# Changing a minibinder against a Novosphingobium monooxygenase

The target is an antibiotic biosynthesis monooxygenase from Novosphingobium.

Target sequence: MPIAIVGQFRIPVENLAAARPLMIAVIQASRAEAGCIEYNYAEDLLDPGLIRVSEIWESREHLAAHFKSAHMQRWIAERADLGLSSRQVTGFAAERGEPL

Starting binder sequence: QENYYSEEEFYRRFSEFQREERRQGGDPHSERAARRLFQRLIRVMREYQRQGGSGSPQRVMRELINLIEENEDKLTPDQTFFLYMMIFQFMSSQ

The two are predicted to dock like this:
């Protein structure tokens, strides 16, 4: 059963320049994981510092392996240093997606 | 501090998860094992917060993961996933 993830978090605007290469690194590492279908962070055009999150994983087991990964453990420490706040991320069990 | 971490909220969500398991005919042995592990995880989380999060986040996260891995054979897949999700939400709020 695929899992779709939608969410957001904030990075203080003064830290965005430092945050971007670190976000790029965790995105690239996550996209290389088995079972990663989508892994995206996007800066919100109307709200500087707001980062929109979207992910799709093939299964709960793949998502659990992602939670345990060294790059996620590293990113959690890095984003705390960057002042990440207001994180809200929700997972949805989803049927196989079809093109619309 | 965010909407997804509060020790009270974790207890509420875990209690509802276990009530749903019982409604579906859950195994009492795995239920007790999951409850004991949940309480151990909460104690580790509480201690990390009491120290102001001054220890290595990576070391604490590894400790929490190890606790689940060491007990995984006593748990259902749903219990295991719930606890991993809880750890990730906790670490993400620190």
């Amino acid at each position: 059963m695929p899992i779709a993830i939608v969410g957001q978090f904030r990075i203080p605007v003064e830290n965005l320049a430092a945050a971007r290469p670190l976000m790029i690194a965790v995105i690239q590492a996550s996209r290389a994981e088995a079972g990663c279908i989508e892994y995206n962070y996007a800066e919100d055009l109307l709200d500087p510092g707001l980062i929109r999150v979207s992910e799709i994983w093939e299964s709960r087991e793949h998502l659990a392996a992602h939670f345990k990964s060294a790059h996620m453990q590293r990113w959690i420490a890095e984003r705390a240093d960057l002042g990440l706040s207001s994180r809200q991320v929700t997972g949805f069990a989803a049927e196989r997606g079809e093109p619309l | 501090q965010e909407n997804y971490y509060s020790e009270e909220e974790f207890y509420r969500r875990f209690s509802e998860f276990q009530r749903e398991e019982r409604r579906q005919g859950g195994d009492p042995h795995s239920e007790r094992a999951a409850r004991r592990l949940f309480q151990r995880l909460i104690r580790v989380m509480r201690e990390y917060q009491r120290q102001g999060g001054s220890g290595s986040p990576q070391r604490v996260m590894r400790e929490l993961i190890n606790l689940i891995e060491e007990n995984e054979d006593k748990l259902t897949p749903d219990q295991t996933f719930f606890l991993y999700m809880m750890i990730f939400q906790f670490m993400s709020s620190q």

All structures and binding outcomes here are computer predictions, not laboratory measurements.

Trial 1. Problem: The parent, meaning the current leader, is initially the starting binder. Its loop residue E2 grazes target S85 and S86, and F81 in helix 4 rests against target R60 and L63. What do the changes E2M and F81Q do? Solution: The variant ranks far lower and is dropped. It has no reliable modelled placement, so its contacts are unknown. Polar glutamine may cover the target's leucine poorly, though E2M could also contribute.

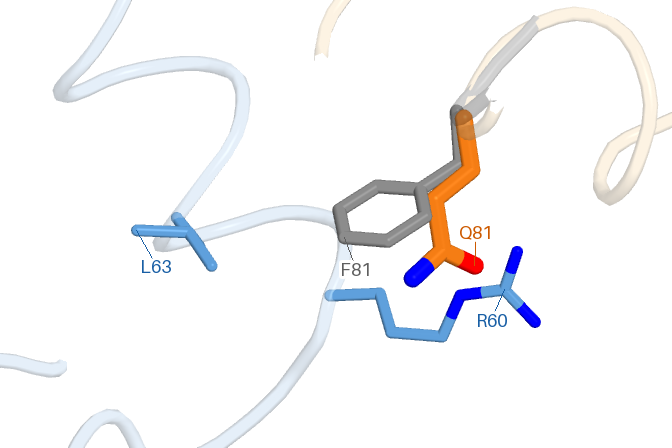
F81Q near target R60 and L63, overlaid on the parent's pose, with the old side chain gray, the new one orange and target residues blue. Each close-up shows one of several predicted models, with close polar atoms joined by dashes; some don't hold up in repeat predictions, and the text doesn't count them.

Trial 2. Problem: Binder P57 in helix 3 touches target A77, while F88 in helix 4 lies against target F67, M72 and I76. How does P57M with F88I compare? Solution: It is predicted to bind far worse, and the parent stays. The model finds no dependable arrangement. Branched isoleucine may fit badly where a flat ring sat, but the two changes cannot be separated here.

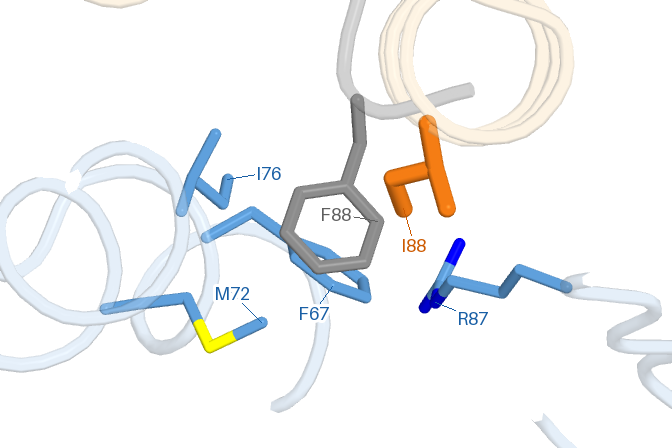
F88I with target F67, M72, I76 and R87.

Trial 3. Problem: Binder Y4, in a loop, contacts target Q88, and Y84 in helix 4 leans on target K68. What follows from Y4K and Y84W? Solution: The pair ranks far lower and is discarded. Its position on the target is uncertain. Either losing the ring at 4 or enlarging the one at 84 could disturb the fit.

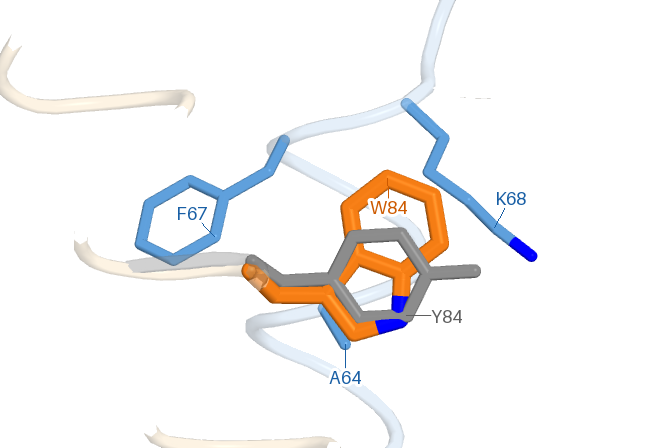
Y84W overlaid on the parent's pose, beside target A64, F67 and K68.

Trial 4. Problem: In binder helix 3, P57 meets target A77 and I65 meets target K68. What is the effect of P57N and I65D? Solution: Predicted binding is far worse, so neither is kept. No trustworthy complex emerges. Aspartate might seem a good partner for lysine, but it gives up isoleucine's nonpolar surface and is less suited to a helix, which may matter more.

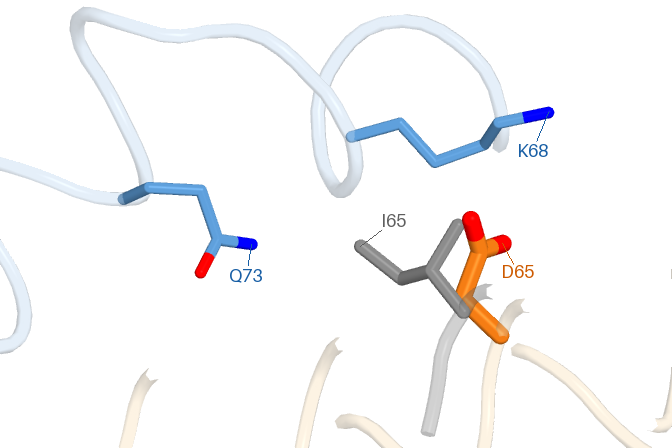
I65D beside target K68 and Q73.

Trial 5. Problem: Binder loop residue N3 brushes target Q88, and E69 in helix 3 forms a salt bridge with target K68. How do N3R and E69M fare? Solution: They rank far below the parent, which remains. The docking is too uncertain to interpret. Methionine cannot form the salt bridge, a plausible cost, although N3R is not cleared.

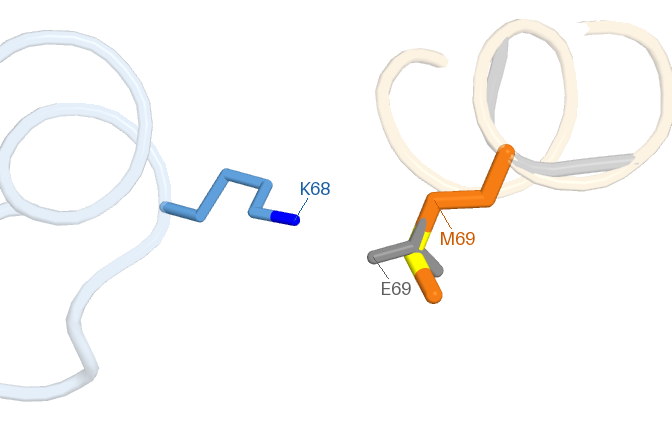
E69M and target K68, overlaid on the parent's pose.

Trial 6. Problem: Binder I65 lies against target K68, and M91 in helix 4 against target I76. What happens with I65D and M91W? Solution: This variant is predicted to bind far worse and is set aside, with no credible pose to inspect. Both trials containing I65D have lost heavily, casting suspicion on it, but tryptophan may also be a poor shape beside target I76.

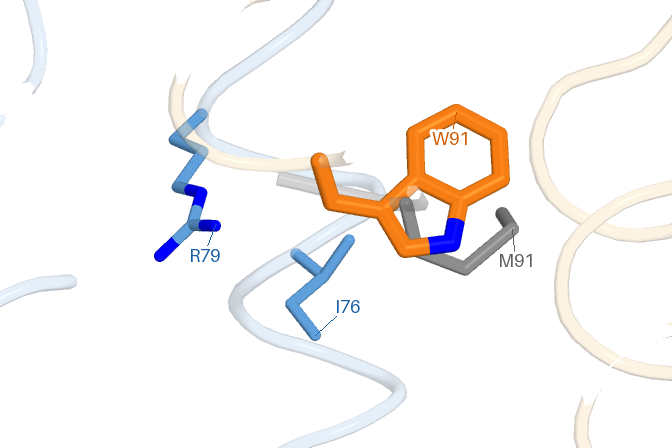
M91W near target I76 and R79.

Trial 7. Problem: Binder E69 pairs with target K68, while the terminal Q94 has no consistent partner. Where do E69Y and Q94Y rank? Solution: Far lower, leaving the parent in place. The model cannot settle on a binding mode. As in trial 5, the negative charge facing target K68 is gone, which suggests that it matters without isolating it.

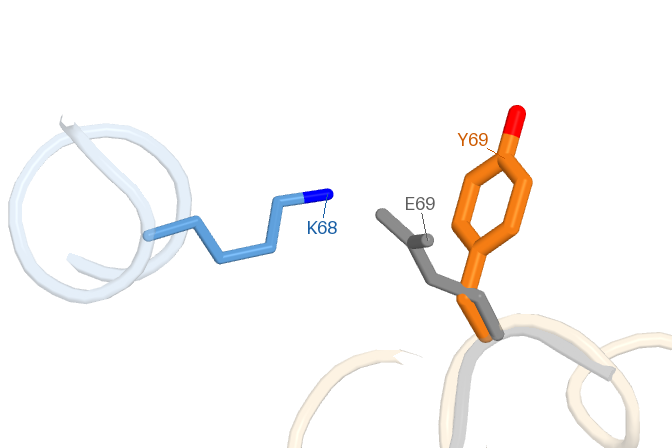
E69Y facing target K68, overlaid on the parent's pose.

Trial 8. Problem: Binder R62 in helix 3 only skims target K68 and Q73, and F88 covers target F67, M72 and I76. What do R62T and F88M do? Solution: The design ranks far lower and is not retained. Its contacts cannot be read reliably. Methionine, like isoleucine earlier, preserves hydrophobicity but removes the ring, so shape may count at 88. Threonine could also weaken helix 3.

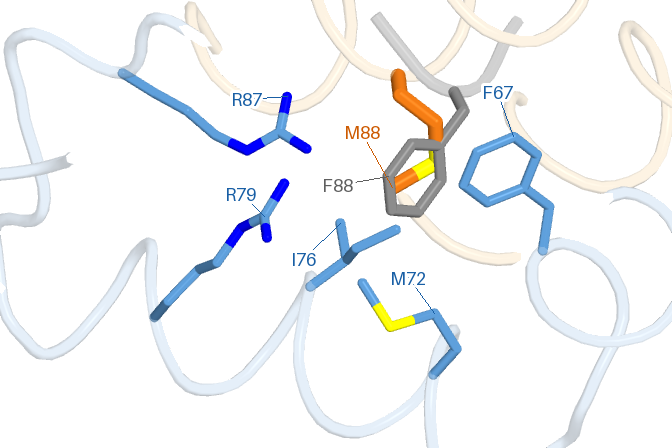
F88M among target F67, M72, I76, R79 and R87.

Trial 9. Problem: Neither binder S54 in helix 3 nor Q79 in helix 4 touches the target consistently. What comes of S54R and Q79A? Solution: The variant is predicted to bind better and becomes the parent. Neither new residue finds a stable partner, so contacts do not explain the gain. Alanine's preference for helices, or the added positive charge, might help indirectly.

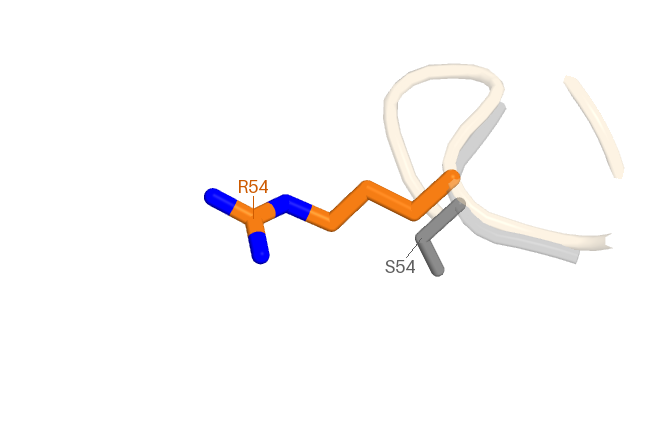
S54R, with no target residue near enough to draw.

Trial 10. Problem: In this parent, binder E2 makes no lasting target contact, and P57 still touches target A77. How do E2K and P57H compare? Solution: The ranking is essentially unchanged, and the parent is kept. Binder K2 stays free, H57 takes over the contact with target A77, and binder Q58 loses its own contact there. Both positions seem to tolerate these changes, unless their effects cancel.

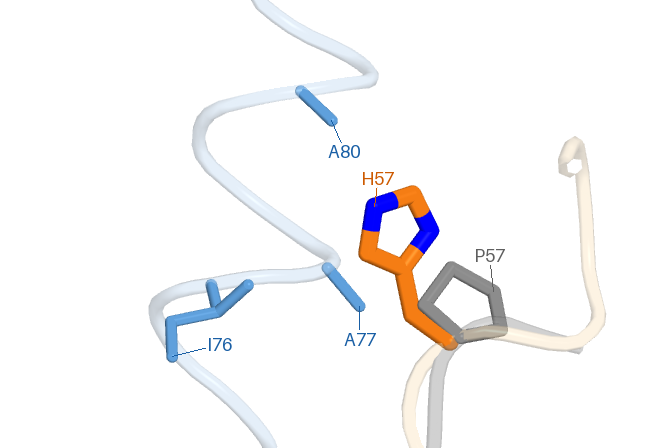
P57H near target I76, A77 and A80.

Trial 11. Problem: Binder E2 has no regular partner, while M61 in helix 3 spans target Q73 and I76. What is predicted for E2M and M61S? Solution: Far worse binding, so both are dropped. Binder S61 hydrogen-bonds to target Q73 but no longer reaches I76, and M2 grazes target S86 and Q88. Binder F88 gains target R87, while Q58 loses target A77. The hydrogen bond probably cannot replace methionine's nonpolar packing, although E2M has now appeared in two heavy losses.

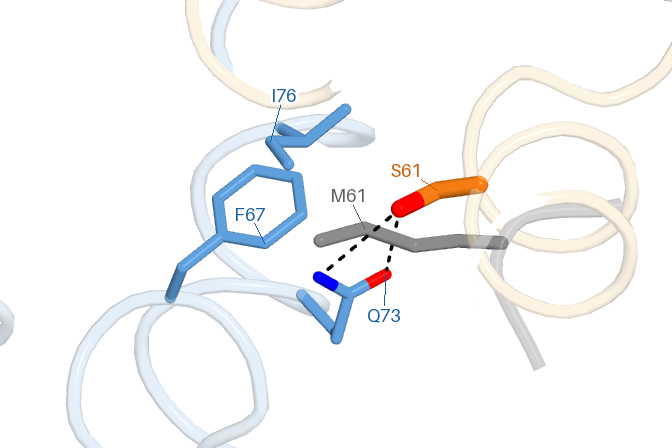
M61S with target F67, Q73 and I76.

Trial 12. Problem: Binder P57 contacts target A77, and F88 contacts target F67, M72 and I76. What results from P57M and F88H? Solution: The pair ranks higher and is carried forward. Binder M57 reaches target I76 as well as A77, H88 keeps only target F67, and Q58 loses target A77. Methionine may supply the cover of I76 that position 88 gives up. P57M also appeared in trial 2, so keeping a ring at 88 may explain the difference, but the parent differed too.

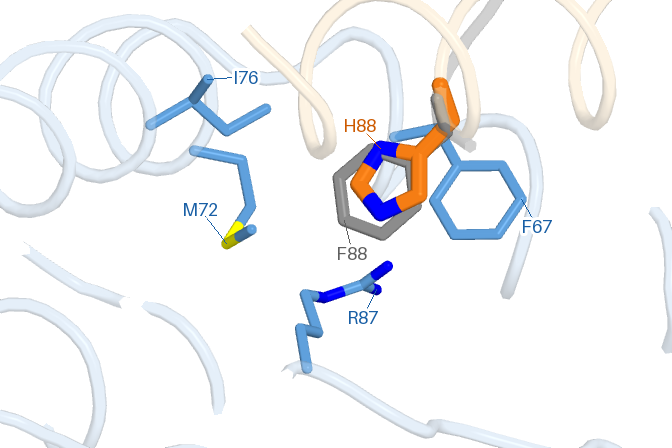
F88H with target F67, M72, I76 and R87.

Trial 13. Problem: Binder Q51 in helix 2 has no persistent target contact, and M85 in helix 4 now only brushes target F67. How do Q51H and M85A fare? Solution: Predicted binding improves, making this the parent. Binder H51 remains free and A85 still brushes target F67. Elsewhere, binder N3 settles against target Q88, and R54 lies on target A80 and hydrogen-bonds to its backbone. A smaller residue at 85 may let the binder seat differently, though neither change can be credited alone.

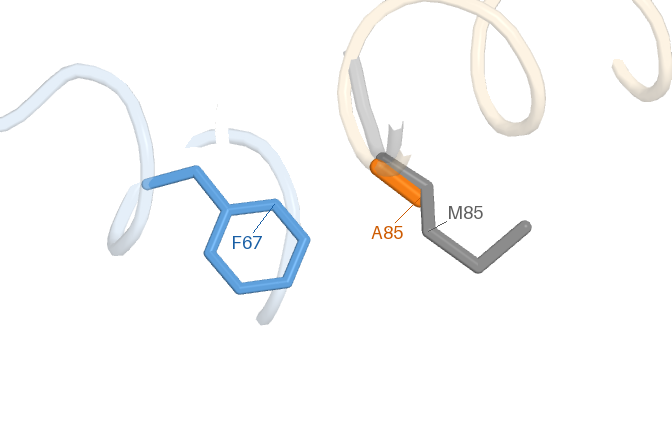
M85A beside target F67.

Trial 14. Problem: Binder M57 lies across target I76 and A77, and R62 lightly touches target Q73. What do M57I and R62H do? Solution: The variant ranks lower, and the parent stands. Binder I57 holds target A77 but not I76, H62 still grazes target Q73, and R54 loses its packing and hydrogen bond at target A80. Isoleucine's shorter reach may be responsible, with a possible share for R62H.

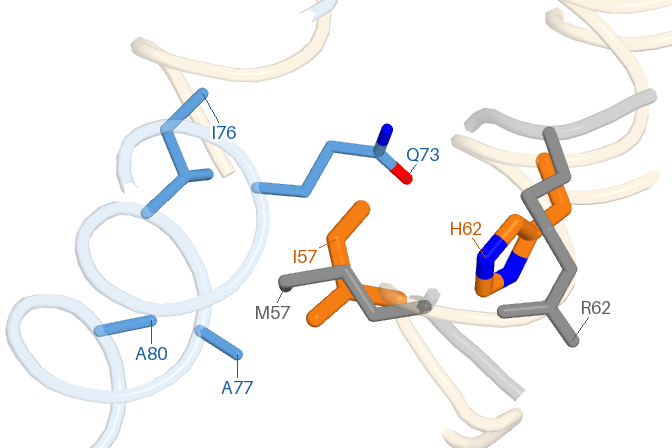
M57I and R62H with target Q73, I76, A77 and A80.

Trial 15. Problem: Binder N3 now sits against target R87 and Q88, while Q94 has no fixed partner. What is the effect of N3W and Q94Y? Solution: They are predicted to bind far worse and are discarded. Binder W3 loses its hold on the target, and Y94 merely skims target A80. Binder E2 also loses target S86, and I65 loses target Q73. The loop may not accommodate a large residue at 3, consistent with N3R, but Q94Y has also been in two large losses.

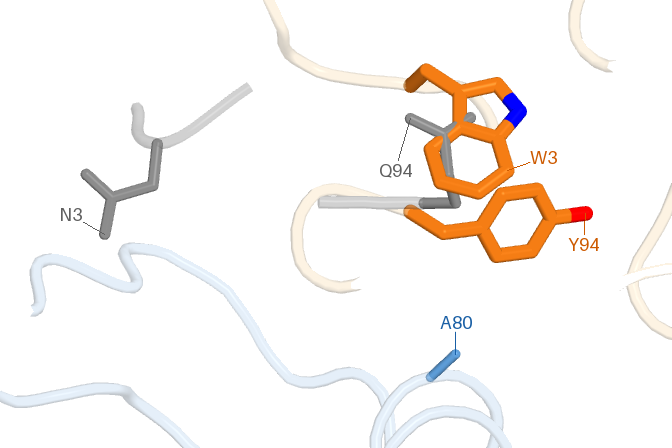
N3W and Q94Y with target A80, the old binder overlaid on the new pose.

Trial 16. Problem: Binder R54 rests on target A80, hydrogen-bonds to its backbone and forms a salt bridge with target D81. Binder M57 covers target I76 and A77. How do R54S and M57K compare? Solution: They rank lower, so the parent is retained. Binder S54 makes no lasting contact, whereas K57 keeps both of methionine's partners, presumably through its long carbon chain. Losing arginine's reach and charge is the likelier cause, though lysine's charge beside a nonpolar patch could add to it.

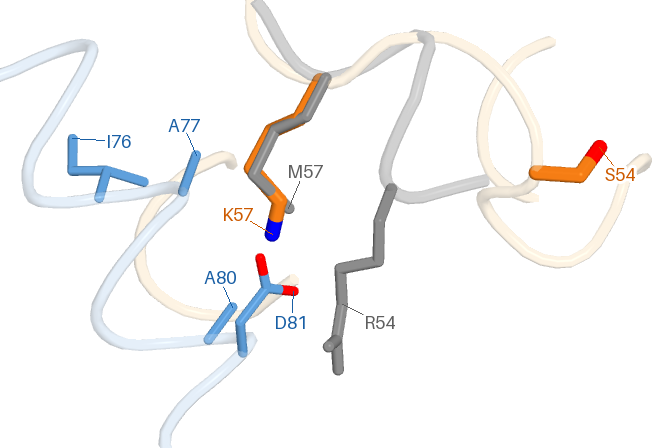
M57K and R54S with target I76, A77, A80 and D81.

Trial 17. Problem: In binder helix 4, F81 contacts target R60 and L63, and H88 contacts target F67. What happens with F81I and H88K? Solution: The design is predicted to bind far worse and is dropped. No convincing placement is found. Both rings are removed, and every trial lacking a ring at either position has lost heavily, suggesting that flat side chains suit this target helix.

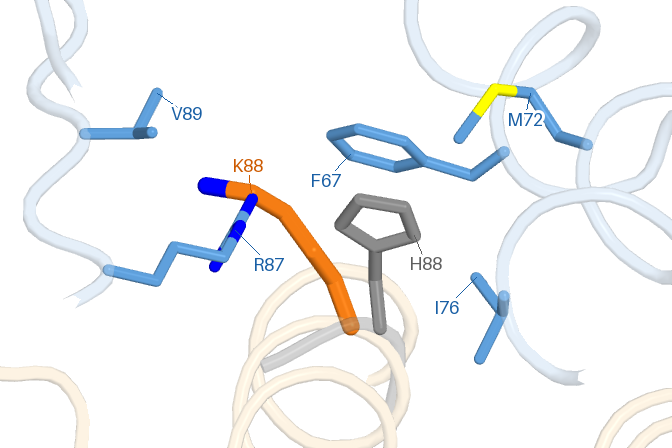
H88K overlaid on the parent's pose, near target F67, M72, I76, R87 and V89.

Trial 18. Problem: Binder R54 engages target A80 and D81, and Y84 lies against target A64 and K68. Where do R54H and Y84W rank? Solution: Far below the parent, which is kept. Binder H54 loses its grip, W84 keeps tyrosine's partners, and M91 gains packing with target I76. The lost arginine interactions probably hurt. Yet this drop exceeds that of trial 16, and Y84W also lost in trial 3, so tryptophan may carry its own cost.

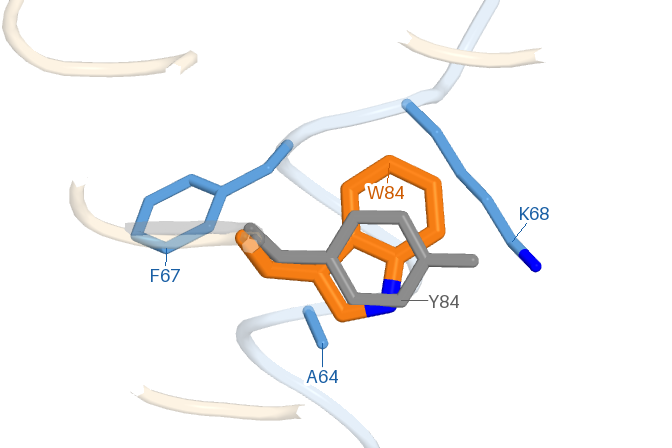
Y84W beside target A64, F67 and K68.

Trial 19. Problem: Binder R62 grazes target Q73, and M91 now just brushes target I76. What comes of R62K and M91V? Solution: Predicted binding is far worse, and the parent remains. Binder K62 and V91 both sit more firmly against those same partners, but R54 loses its packing and hydrogen bond at target A80. Closer local contact may shift the binder at the expense of a more valuable interaction.

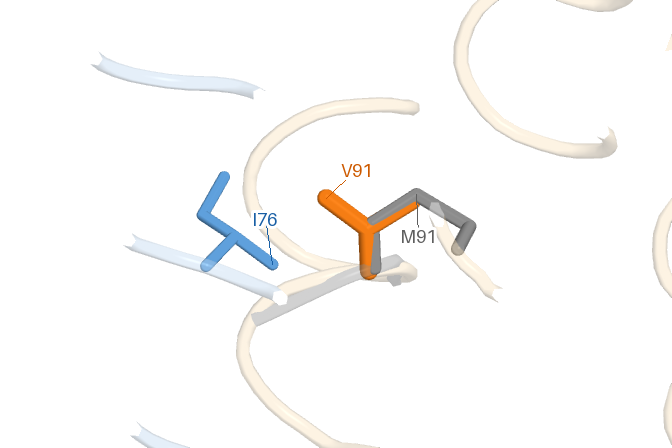
M91V next to target I76.

The best design overall comes from trial 13 and carries Q51H, S54R, P57M, Q79A, M85A and F88H. It ranks far higher than the starting binder, and its interface is predicted with confidence.

Final binder sequence: QENYYSEEEFYRRFSEFQREERRQGGDPHSERAARRLFQRLIRVMREYQRHGGRGSMQRVMRELINLIEENEDKLTPDATFFLYAMIHQFMSSQ

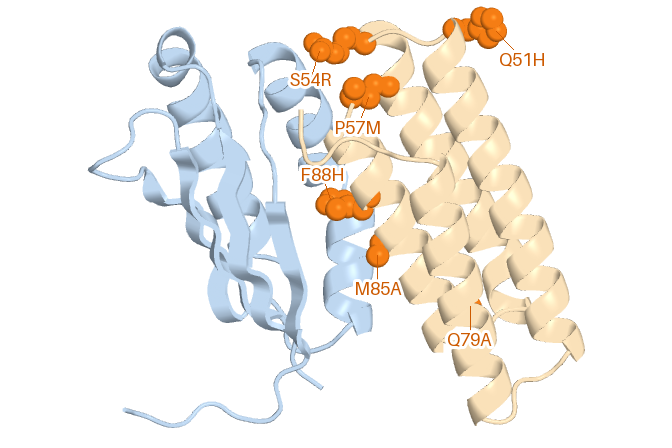
The final complex, with the target pale blue, the binder pale orange and side chains that differ from the start as orange spheres.

What does this target want? Because changes came in pairs, each preference is an inference. On binder helix 3, the predictions favor arginine at 54 for target A80 and D81, long nonpolar side chains at 57 and 61 over target Q73, I76 and A77, isoleucine at 65 against target K68 and Q73, and an acid at 69 for target K68.

On binder helix 4, they favor modest rings: F81 on target R60 and L63, Y84 on target A64 and K68, and H88 on target F67. Binder D78 pairs with target R60, and S92 hydrogen-bonds to target R79, though neither was varied. A small polar residue at binder position 3 appears to suit target R87 and Q88.

The predictions argue against removing the rings at binder positions 81 and 88, putting tryptophan at 3, 84 or 91, placing short polar residues at 61 or 65, and neutralizing 69. Replacing binder R62 also accompanies a lower rank every time, despite its faint contact, and an extra local contact is a poor trade if R54 loses its hold on the target.